# Mutating a nanobody against the lactose-specific IIa component

The target was the lactose-specific IIa component of the PTS system from Lactobacillales.

Target sequence: MELGISRDQLTTISMNVILHAGNARDLNMSALDMLAKSDKDYDEIKRKMDSARKEINQAHKLQTDMIQLEANDKEVPFSVLFIHAQDTLMTITSEVMMTEKIVTILKNLEE

Starting nanobody, numbered sequentially along the chain: QVQLQESGGGLVQPGGSLRLSCAASGFTSSYGALSWVRQAPEKGLEWVSTILDGGRFKYYKDSVKGRFTVSRDNAKNTLYLQMNSLKPEDAAQYYCARIRLIDLSSDYFEIELRGQGTQVTVSS

Folding the sequences together gives this model.
Amino acid sequence: MELGISRDQLTTISMNVILHAGNARDLNMSALDMLAKSDKDYDEIKRKMDSARKEINQAHKLQTDMIQLEANDKEVPFSVLFIHAQDTLMTITSEVMMTEKIVTILKNLEE
Amino acid sequence: QVQLQESGGGLVQPGGSLRLSCAASGFTSSYGALSWVRQAPEKGLEWVSTILDGGRFKYYKDSVKGRFTVSRDNAKNTLYLQMNSLKPEDAAQYYCARIRLIDLSSDYFEIELRGQGTQVTVSS
């Protein structure tokens, strides 16, 4: 199997995934903080959640590129940092989905 | 409205030390990345250091490894850059920034937000 990416390139990609995932988590936590207040601005909450999804999409694009390398018989070196990057991305993706469900539940309860 | 404000710059002798601070306001959490970038006179912006994941990961440009330390106080929403063993080539305007990383090996990045900067001068 031919090497598809260097360790330095994989480190850069991993840092980018962690960066986008962290930005998404900050936006999601900000939206959750707003949901905890009695005077909720649901339009602003939606804008934050949309922005969080955009950050997640950027990180997923990088992850997909690495998966495609292995699917095309190129070697991707083992990297604990890349594994952490993927774990972080999947965790925030789940947090965002749960936050979207919480928004729906709160809106229904306030009707 | 997130705002970043740098401080702590000044004049030092070669081999001296400075500690830069970046006050971040309008942030509600510490998960997003923060970076230090610098610009010497008549040069482009140069990436210096990034702190990720609430402070768990720290990355440095090769020319500053072992001399500079980035850190973050999450309770104060403050980013620090401890600069030791300063050299004349470290003299620059230093900015605290949120960046979108494109390629650190070629200094390709986009600044999403930065402060006004703080000047570091190194003179013999």
């Amino acid at each position: 199997m031919e090497l598809g990416i260097s360790r330095d390139q994989l480190t850069t990609i991993s840092m980018n995934v962690i960066l986008h995932a962290g930005n998404a988590r900050d936006l999601n936590m900000s939206a959750l903080d707003m949901l905890a207040k009695s005077d909720k601005d649901y339009d602003e909450i939606k804008r934050k959640m949309d922005s969080a999804r955009k950050e997640i999409n950027q990180a997923h694009k990088l992850q997909t590129d690495m998966i495609q390398l292995e699917a095309n018989d190129k070697e991707v070196p083992f990297s604990v940092l890349f594994i952490h990057a993927q774990d972080t991305l999947m965790t925030i993706t789940s947090e965002v989905m749960m936050t979207e469900k919480i928004v729906t539940i709160l809106k229904n309860l306030e009707e | 409205q997130v705002q970043l404000q740098e401080s702590g710059g000044g004049l030092v002798q070669p081999g001296g030390s400075l500690r830069l601070s970046c006050a971040a306001s309008g942030f509600t959490s510490s998960y997003g990345a923060l970076s230090w970038v610098r610009q010497a006179p008549e040069k482009g912006l140069e990436w210096v250091s990034t702190i990720l994941d609430g402070g768990r990961f720290k990355y440095y440009k090769d020319s500053v490894k072992g001399r500079f330390t980035v850190s973050r106080d999450n309770a104060k929403n403050t980013l620090y850059l401890q600069m030791n063993s300063l050299k004349p080539e470290d003299a620059a305007q230093y900015y605290c920034a949120r960046i979108r990383l494109i390629d650190l090996s070629s200094d390709y990045f986009e600044i999403e937000l930065r402060g006004q900067g703080t000047q570091v001068t190194v003179s013999s």

All structures and outcomes described here were computed, and none was measured.

## Trial 1: S29K, F57I and L104I

With S29K, F57I and L104I, the nanobody ranked lower than the starting design, which remained the template, or best design so far. Originally, Ser29 hydrogen-bonded to target Asp26, Phe57 lay against target Leu81 and His84, and Leu104 grazed target Thr12 and Met15. The variant could not be placed reliably, so its contacts were unknown.

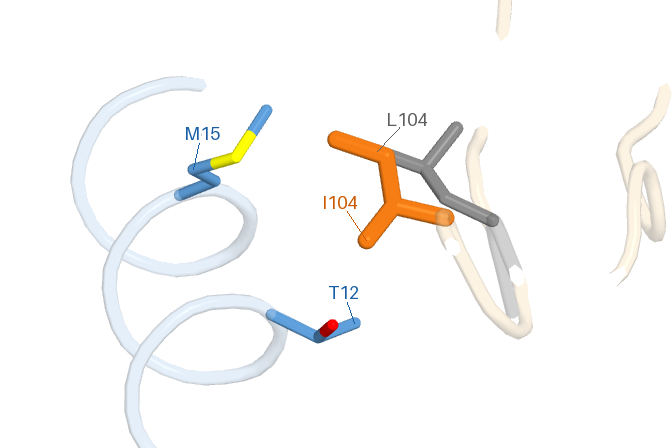
L104I is overlaid on the template's pose, with the old side chain gray, the new one orange, and target Thr12 and Met15 blue. These views use one predicted model apiece and draw its polar contacts as dashes; the description keeps to bonds found in a majority of the models.

## Trial 2: F27L, G32P and L101R

Predicted binding was improved by F27L, G32P and L101R, and this variant became the template. In CDR1, Pro32 rested on target Asp26, replacing the glycine's backbone hydrogen bond, and Leu27 came just within reach of that aspartate. Ser29 gained a backbone bond to it as Tyr31 lost one. In CDR3, Arg101 gave up the leucine's packing against target Leu19, while the Ile102 backbone bonded to target Asn16. Proline may have helped by stiffening its loop, although its effect was not isolated.

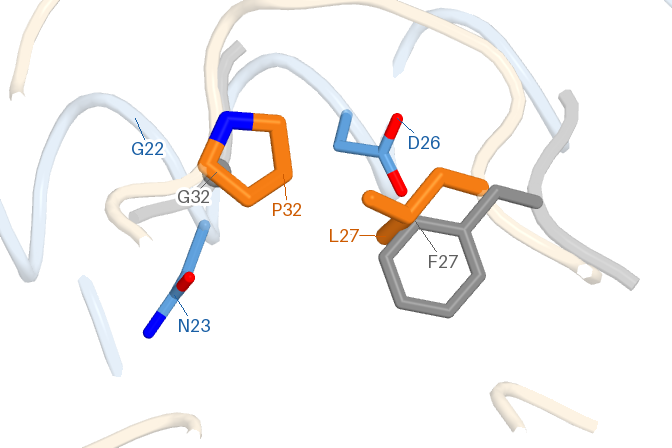
G32P and F27L are shown with target Gly22, Asn23 and Asp26.

## Trial 3: L52I, R100Y and R101I

The combination of L52I, R100Y and R101I ranked far worse. In the template, Leu52 covered a hydrophobic patch formed by target Met15, Ile18 and Leu19, while Arg100 made a salt bridge to target Glu55 and a backbone hydrogen bond to target His20. No dependable model showed what replaced these contacts.

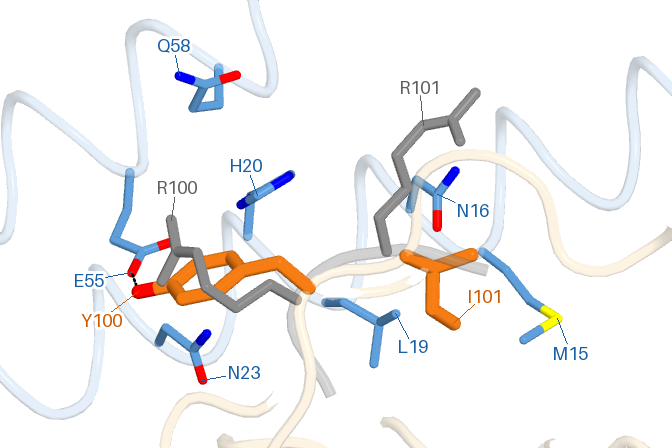
R100Y and R101I appear with target residues including Asn16, His20 and Glu55.

## Trial 4: P32Y, L52I and R100Y

Together, P32Y, L52I and R100Y were computed to be unfavorable. Tyr32 only brushed target Asp26, and Ile52 kept target Met15 and Ile18 but lost Leu19. Tyr100 leaned on target His20 without either of the arginine's polar bonds. Several contacts thinned at once, so no single mutation could be blamed.

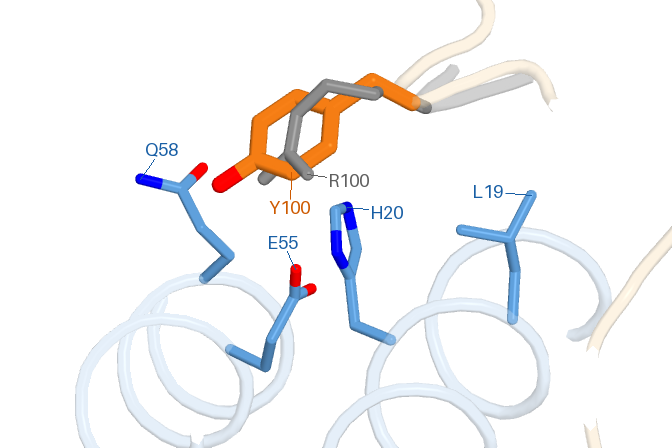
R100Y is drawn beside target Leu19, His20, Glu55 and Gln58.

## Trial 5: L27N, T28L and Y31L

The CDR1 mutations L27N, T28L and Y31L greatly reduced predicted binding. Thr28 had hydrogen-bonded to target Asp26 through both backbone and side chain, and Tyr31 had lain against target Gly22 and Arg25. Leucine offers neither a hydroxyl nor a flat ring, which may have mattered, but the variant's placement was too uncertain to tell.

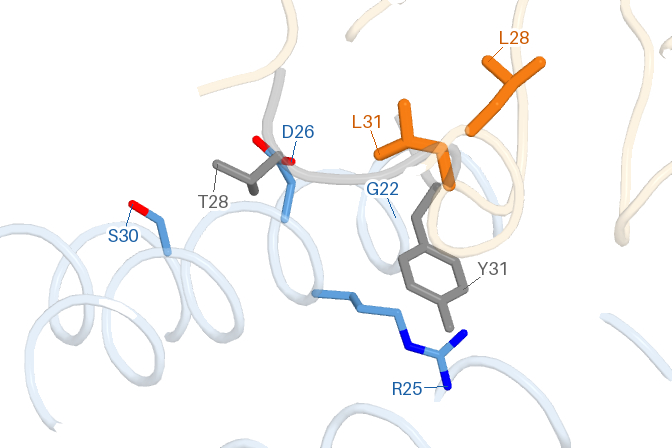
Y31L and T28L are shown with target Gly22, Arg25, Asp26 and Ser30.

## Trial 6: F57E, R98K and I102L

A variant carrying F57E, R98K and I102L ranked far lower. It yielded no trustworthy complex, leaving only the old contacts as clues. Glutamate would plausibly be a poor substitute for the Phe57 ring beside target Leu81, and lysine might not reproduce the hydrogen bond from Arg98 to target Asn23.

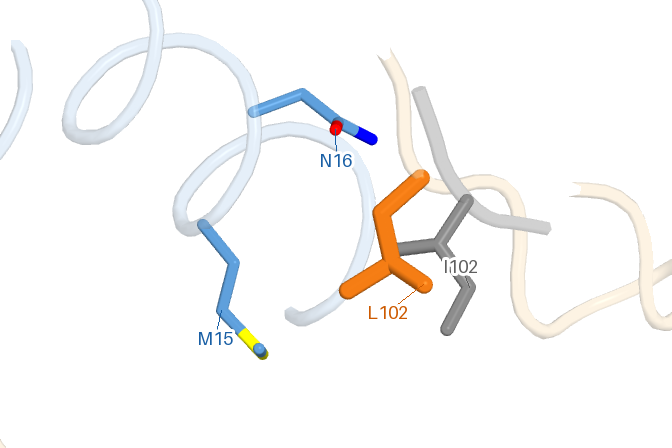
I102L appears beside target Met15 and Asn16.

## Trial 7: A33V, L52W and E112H

Predicted binding was essentially unchanged by A33V, L52W and E112H, so the template was kept. The large Trp52 ring retained target Met15 and Ile18, reached Leu81 and hydrogen-bonded to His84. Val33 met target Ile18 instead of Leu19, and position 112 still made no lasting contact. Losses elsewhere, including the bonds from Ser29 to target Asp26, may have offset the gains.

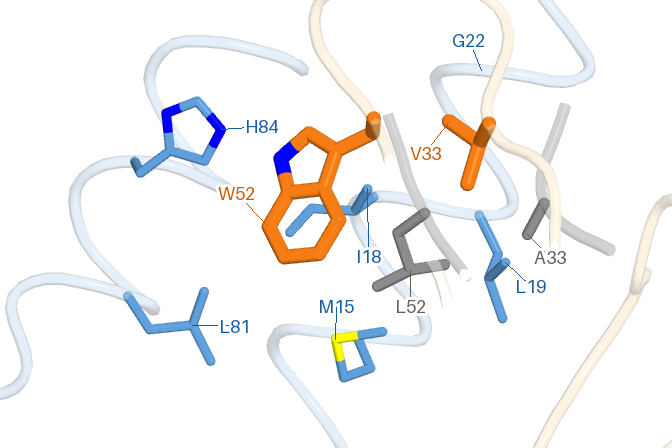
L52W and A33V are shown with target residues including Met15, Ile18, Leu81 and His84.

## Trial 8: P32A, R100V and I102V

With P32A, R100V and I102V, the design ranked about level with the template and did not replace it. Ala32 still rested on target Asp26, and Val102 added packing against target Met15. Val100 kept the backbone bond to target His20 but lost the salt bridge to Glu55, suggesting that this charge pair was dispensable.

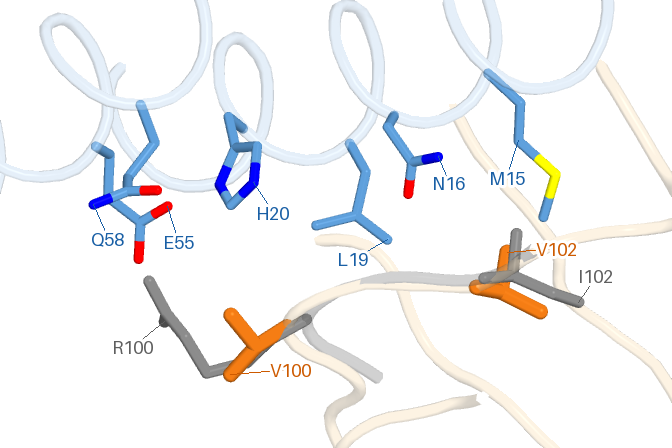
I102V and R100V appear with target residues including Met15, Asn16, His20 and Glu55.

## Trial 9: D53W, R100Y and L104I

Introducing D53W, R100Y and L104I reduced predicted binding. Asp53 had hydrogen-bonded to target His84, whereas Trp53 found no stable partner. Tyr100 again leaned on target His20, and Ile104 exchanged target Met15 for Thr11 and a backbone bond to Thr12. Losing the aspartate's bond was one plausible cost, although Ser29 also let go of target Asp26.

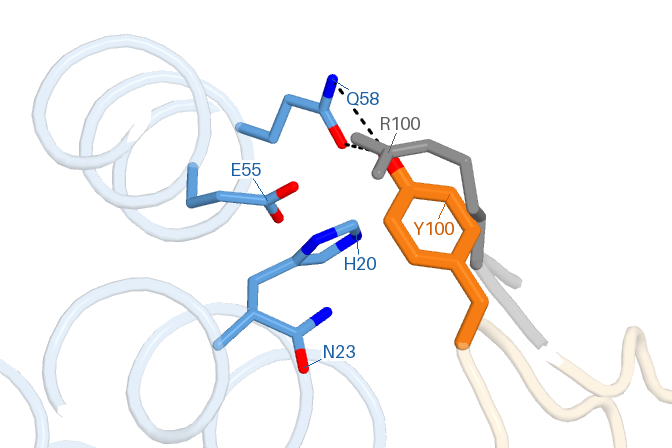
R100Y is drawn with target His20, Asn23, Glu55 and Gln58.

## Trial 10: I99L, R100Y, D107G and Y108E

The CDR3 mutations I99L, R100Y, D107G and Y108E ranked higher and were carried into the template. Tyr100 lacked the salt bridge but this time preserved the backbone bond to target His20. Leu99 loosened its contact with target Leu19, Ile102 gained packing against target Met15, and positions 107 and 108 stayed clear of the target. These contacts did not clearly explain the gain. R100Y had previously appeared only in lower-ranking variants, which illustrates the risk of judging one mutation by its group.

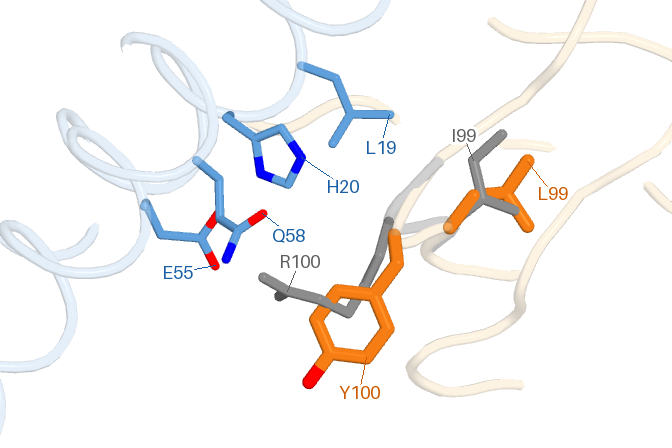
R100Y and I99L are shown with target Leu19, His20, Glu55 and Gln58.

## Trial 11: D53I, Y100L and R101Q

Against the new template, D53I, Y100L and R101Q were computed to be strongly unfavorable. Nonpolar Ile53 could not keep the hydrogen bond to target His84. Leu100 lost the backbone bond to target His20 and, like Gln101, merely skimmed the surface. The nanobody also shifted, drawing Thr28 away from target Asp26, Met29 and Ser30.

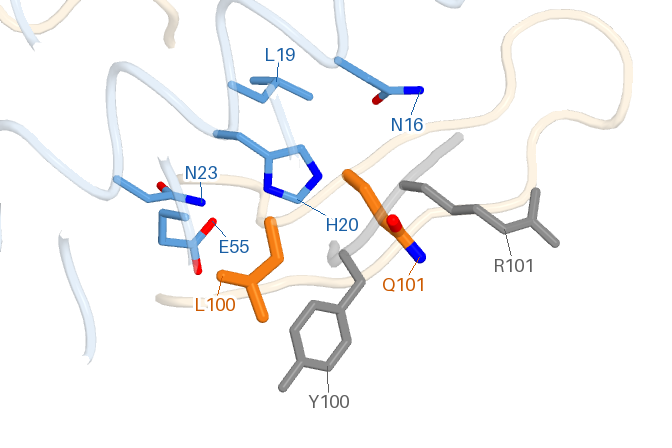
Y100L and R101Q appear with target Asn16, Leu19, His20, Asn23 and Glu55.

## Trial 12: Y31W, D53T and Y59L

The design ranked worse with Y31W, D53T and Y59L. In a shifted pose, Trp31 lost the tyrosine's packing against target Gly22, Arg25 and Met29, while Leu59 kept target Met15 and added Thr11. Thr53, although polar, made no bond to target His84, hinting that aspartate's reach or charge mattered.

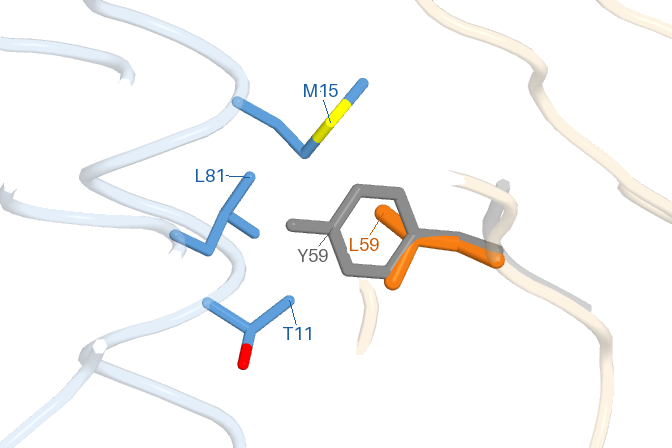
Y59L is shown near target Thr11, Met15 and Leu81, with the old binder overlaid on the new pose.

## Trial 13: L52V, R98H and L104N

Predicted binding was sharply reduced by L52V, R98H and L104N. No reliable arrangement of the two proteins emerged. Leu104 had sat against target Thr11 and Met15, a surface probably less suited to polar asparagine, and histidine may have been too short to replace Arg98 at target Asn23.

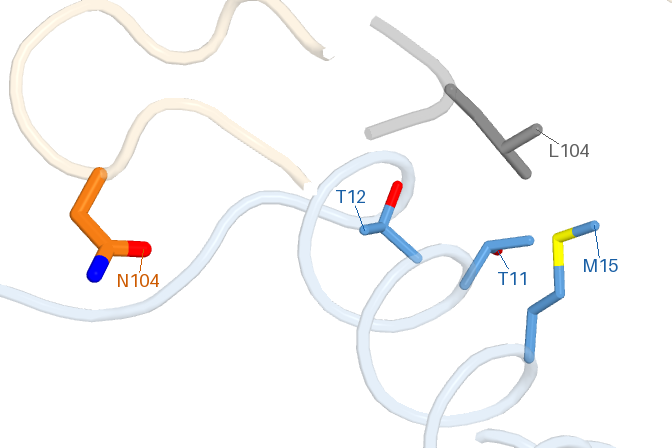
L104N is overlaid on the template's pose beside target Thr11, Thr12 and Met15.

## Trial 14: L52V, R56L and E112L

The set L52V, R56L and E112L was computed to be favorable and became the template. The smaller Val52 kept only Met15 of the target's hydrophobic patch, but Pro32 now settled against target Ile18 and Gly22, and Phe57 reached target Val80. Thr28 and Ser29 lost their backbone bonds to target Asp26. Leu56 and Leu112, like their charged predecessors, only grazed target His84 and Asn23, respectively. The benefit may therefore have come from repacking elsewhere in the interface.

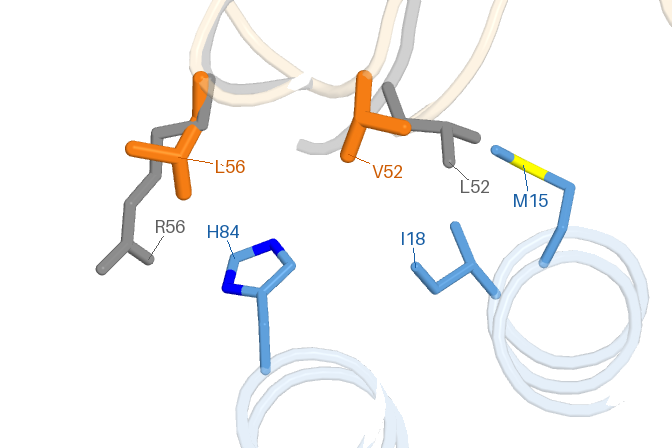
L52V and R56L are shown near target Met15, Ile18 and His84, with the old binder overlaid on the new pose.

## Trial 15: Y31M, L99K and L104T

With Y31M, L99K and L104T, the nanobody ranked far lower. Its position on the target was unresolved, so any explanation is tentative. Methionine lacked the ring and hydroxyl of Tyr31, which had covered target Gly22 and hydrogen-bonded to Asn23. Lys99 put a charge where leucine had bordered target Leu19, and Thr104 offered less hydrophobic surface for target Met15.

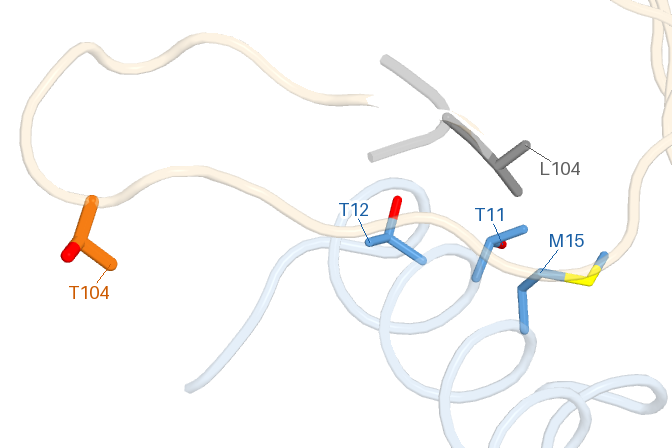
L104T is overlaid on the template's pose near target Thr11, Thr12 and Met15.

## Trial 16: S30A, A33D and L104Y

The mutations S30A, A33D and L104Y greatly reduced predicted binding. Tyr104 retained the leucine's contacts, but Ala30 lost a backbone bond to target Arg25. Asp33 pressed a carboxylate against the target's hydrophobic Leu19, probably a costly place for a charge. Pro32 also separated from target Ile18 and Gly22, as did Val52 from target Met15.

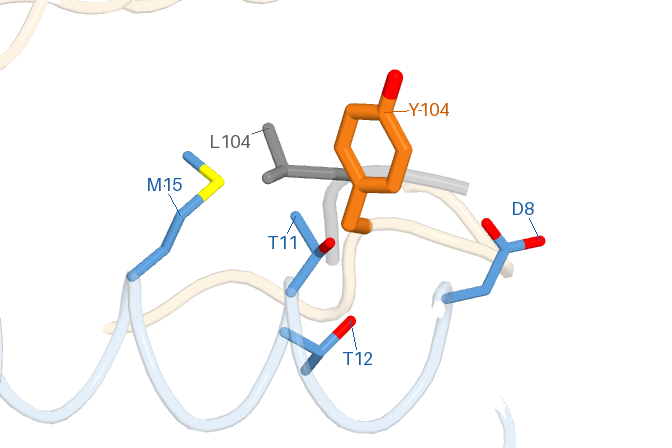
L104Y is drawn with target Asp8, Thr11, Thr12 and Met15.

## Trial 17: L27F, P32G and Y100A

The reversions L27F and P32G, combined with Y100A, ranked worse. Phe27 met target Asp26 instead of Asp33. Gly32, having no side chain, lost the proline's snug fit against target Ile18, Gly22 and Thr88, and Ala100 scarcely reached target His20. Thinner packing was a likely cause.

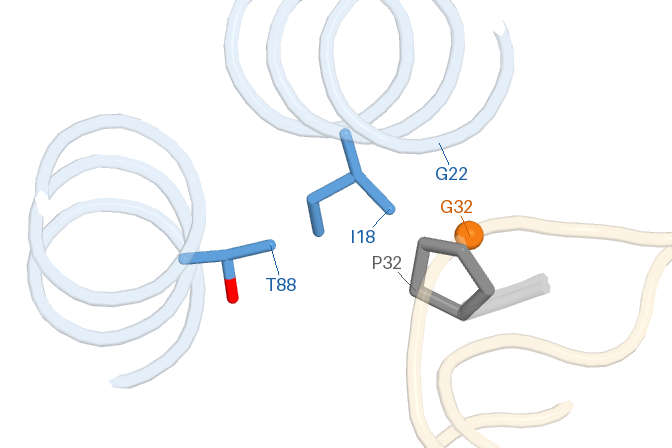
P32G appears with target Ile18, Gly22 and Thr88.

## Trial 18: L27Y, S30D, V52W and R101W

Combining L27Y, S30D, V52W and R101W was computed to be highly unfavorable. Both tryptophans gained contacts, Trp52 with target Ile18 and Leu81, and Trp101 with target Met15 and Asn16. However, Asp30 lost the backbone bond to target Arg25, Phe57 left target Val80, and Tyr59 left target Thr11 and Met15. The new contacts apparently did not compensate for those displaced.

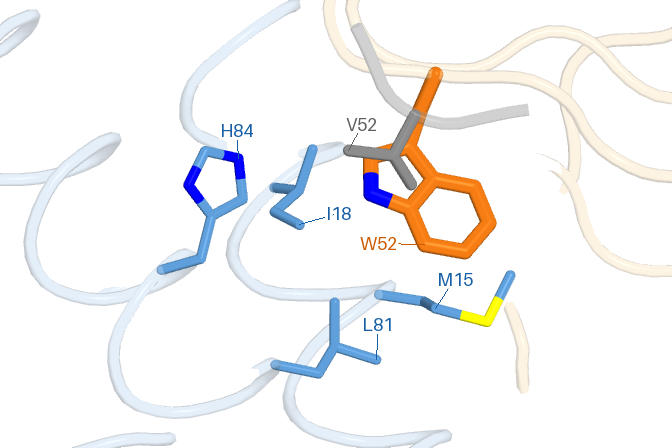
V52W is shown with target Met15, Ile18, Leu81 and His84.

## Trial 19: L27Y, F57L and L99I

The variant with L27Y, F57L and L99I ranked far worse. Phe57 had spanned target Val80, Leu81 and His84, whereas Leu57 held only Leu81, suggesting that the broad ring mattered. Tyr27 added target Met29 and Ile99 closed on target Leu19, but Ile102 and Leu104 both lost their packing against target Met15.

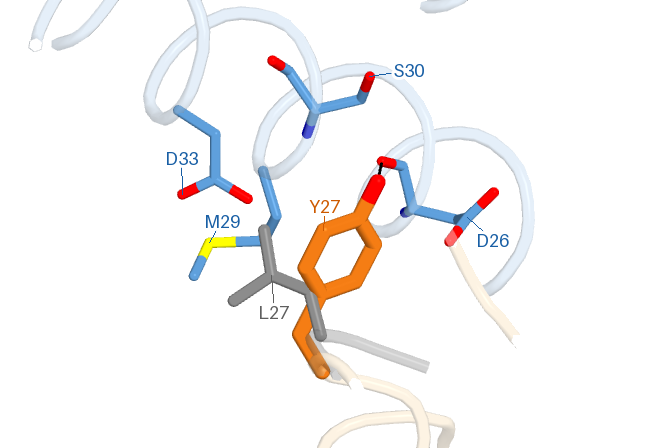
L27Y is drawn with target Asp26, Met29, Ser30 and Asp33.

## The final design and the target's preferences

The template from trial 14 was the best overall. It carried F27L, G32P, L52V, R56L, I99L, R100Y, L101R, D107G, Y108E and E112L. It ranked far better than the start, although its interface was predicted with only moderate confidence.

Final sequence: QVQLQESGGGLVQPGGSLRLSCAASGLTSSYPALSWVRQAPEKGLEWVSTIVDGGLFKYYKDSVKGRFTVSRDNAKNTLYLQMNSLKPEDAAQYYCARLYRIDLSSGEFEILLRGQGTQVTVSS

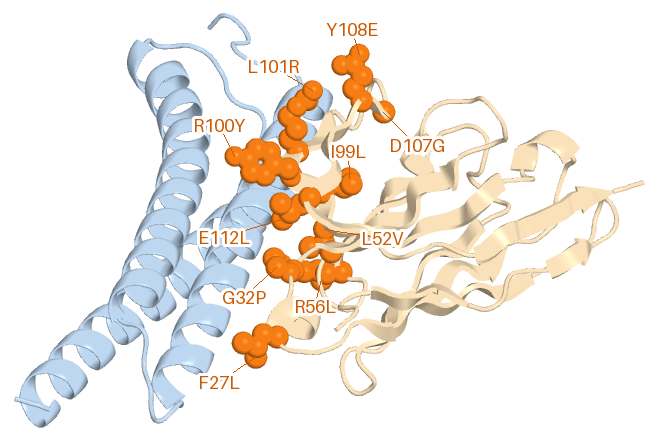
The final complex is shown with the target pale blue, the binder pale orange, and side chains that differ from the start as orange spheres.

The predictions favored hydrophobic cover around target Met15, supplied mainly by nanobody Val52, Tyr59, Ile102 and Leu104, and an aromatic ring at position 57 across target Val80, Leu81 and His84. In CDR1, they favored Tyr31 at target Gly22 and Asn23, beside a compact residue at position 32, where proline was retained. The preferred polar partners were Asp53 for target His84 and Arg98 for target Asp26, supported by backbone bonds from Ser30, Ile102 and Leu104 to target Arg25, Asn16 and Thr12, respectively. Position 100, next to target His20, needed no positive charge.

The predictions argued against adding charges beside the hydrophobic patches or gaining bulky contacts at the expense of existing packing. Every variant that replaced nanobody Tyr31, Asp53, Phe57, Arg98 or Leu104 ranked lower. Those mutations always came with others, so their separate effects remained uncertain, but the predictions favored leaving these residues in place.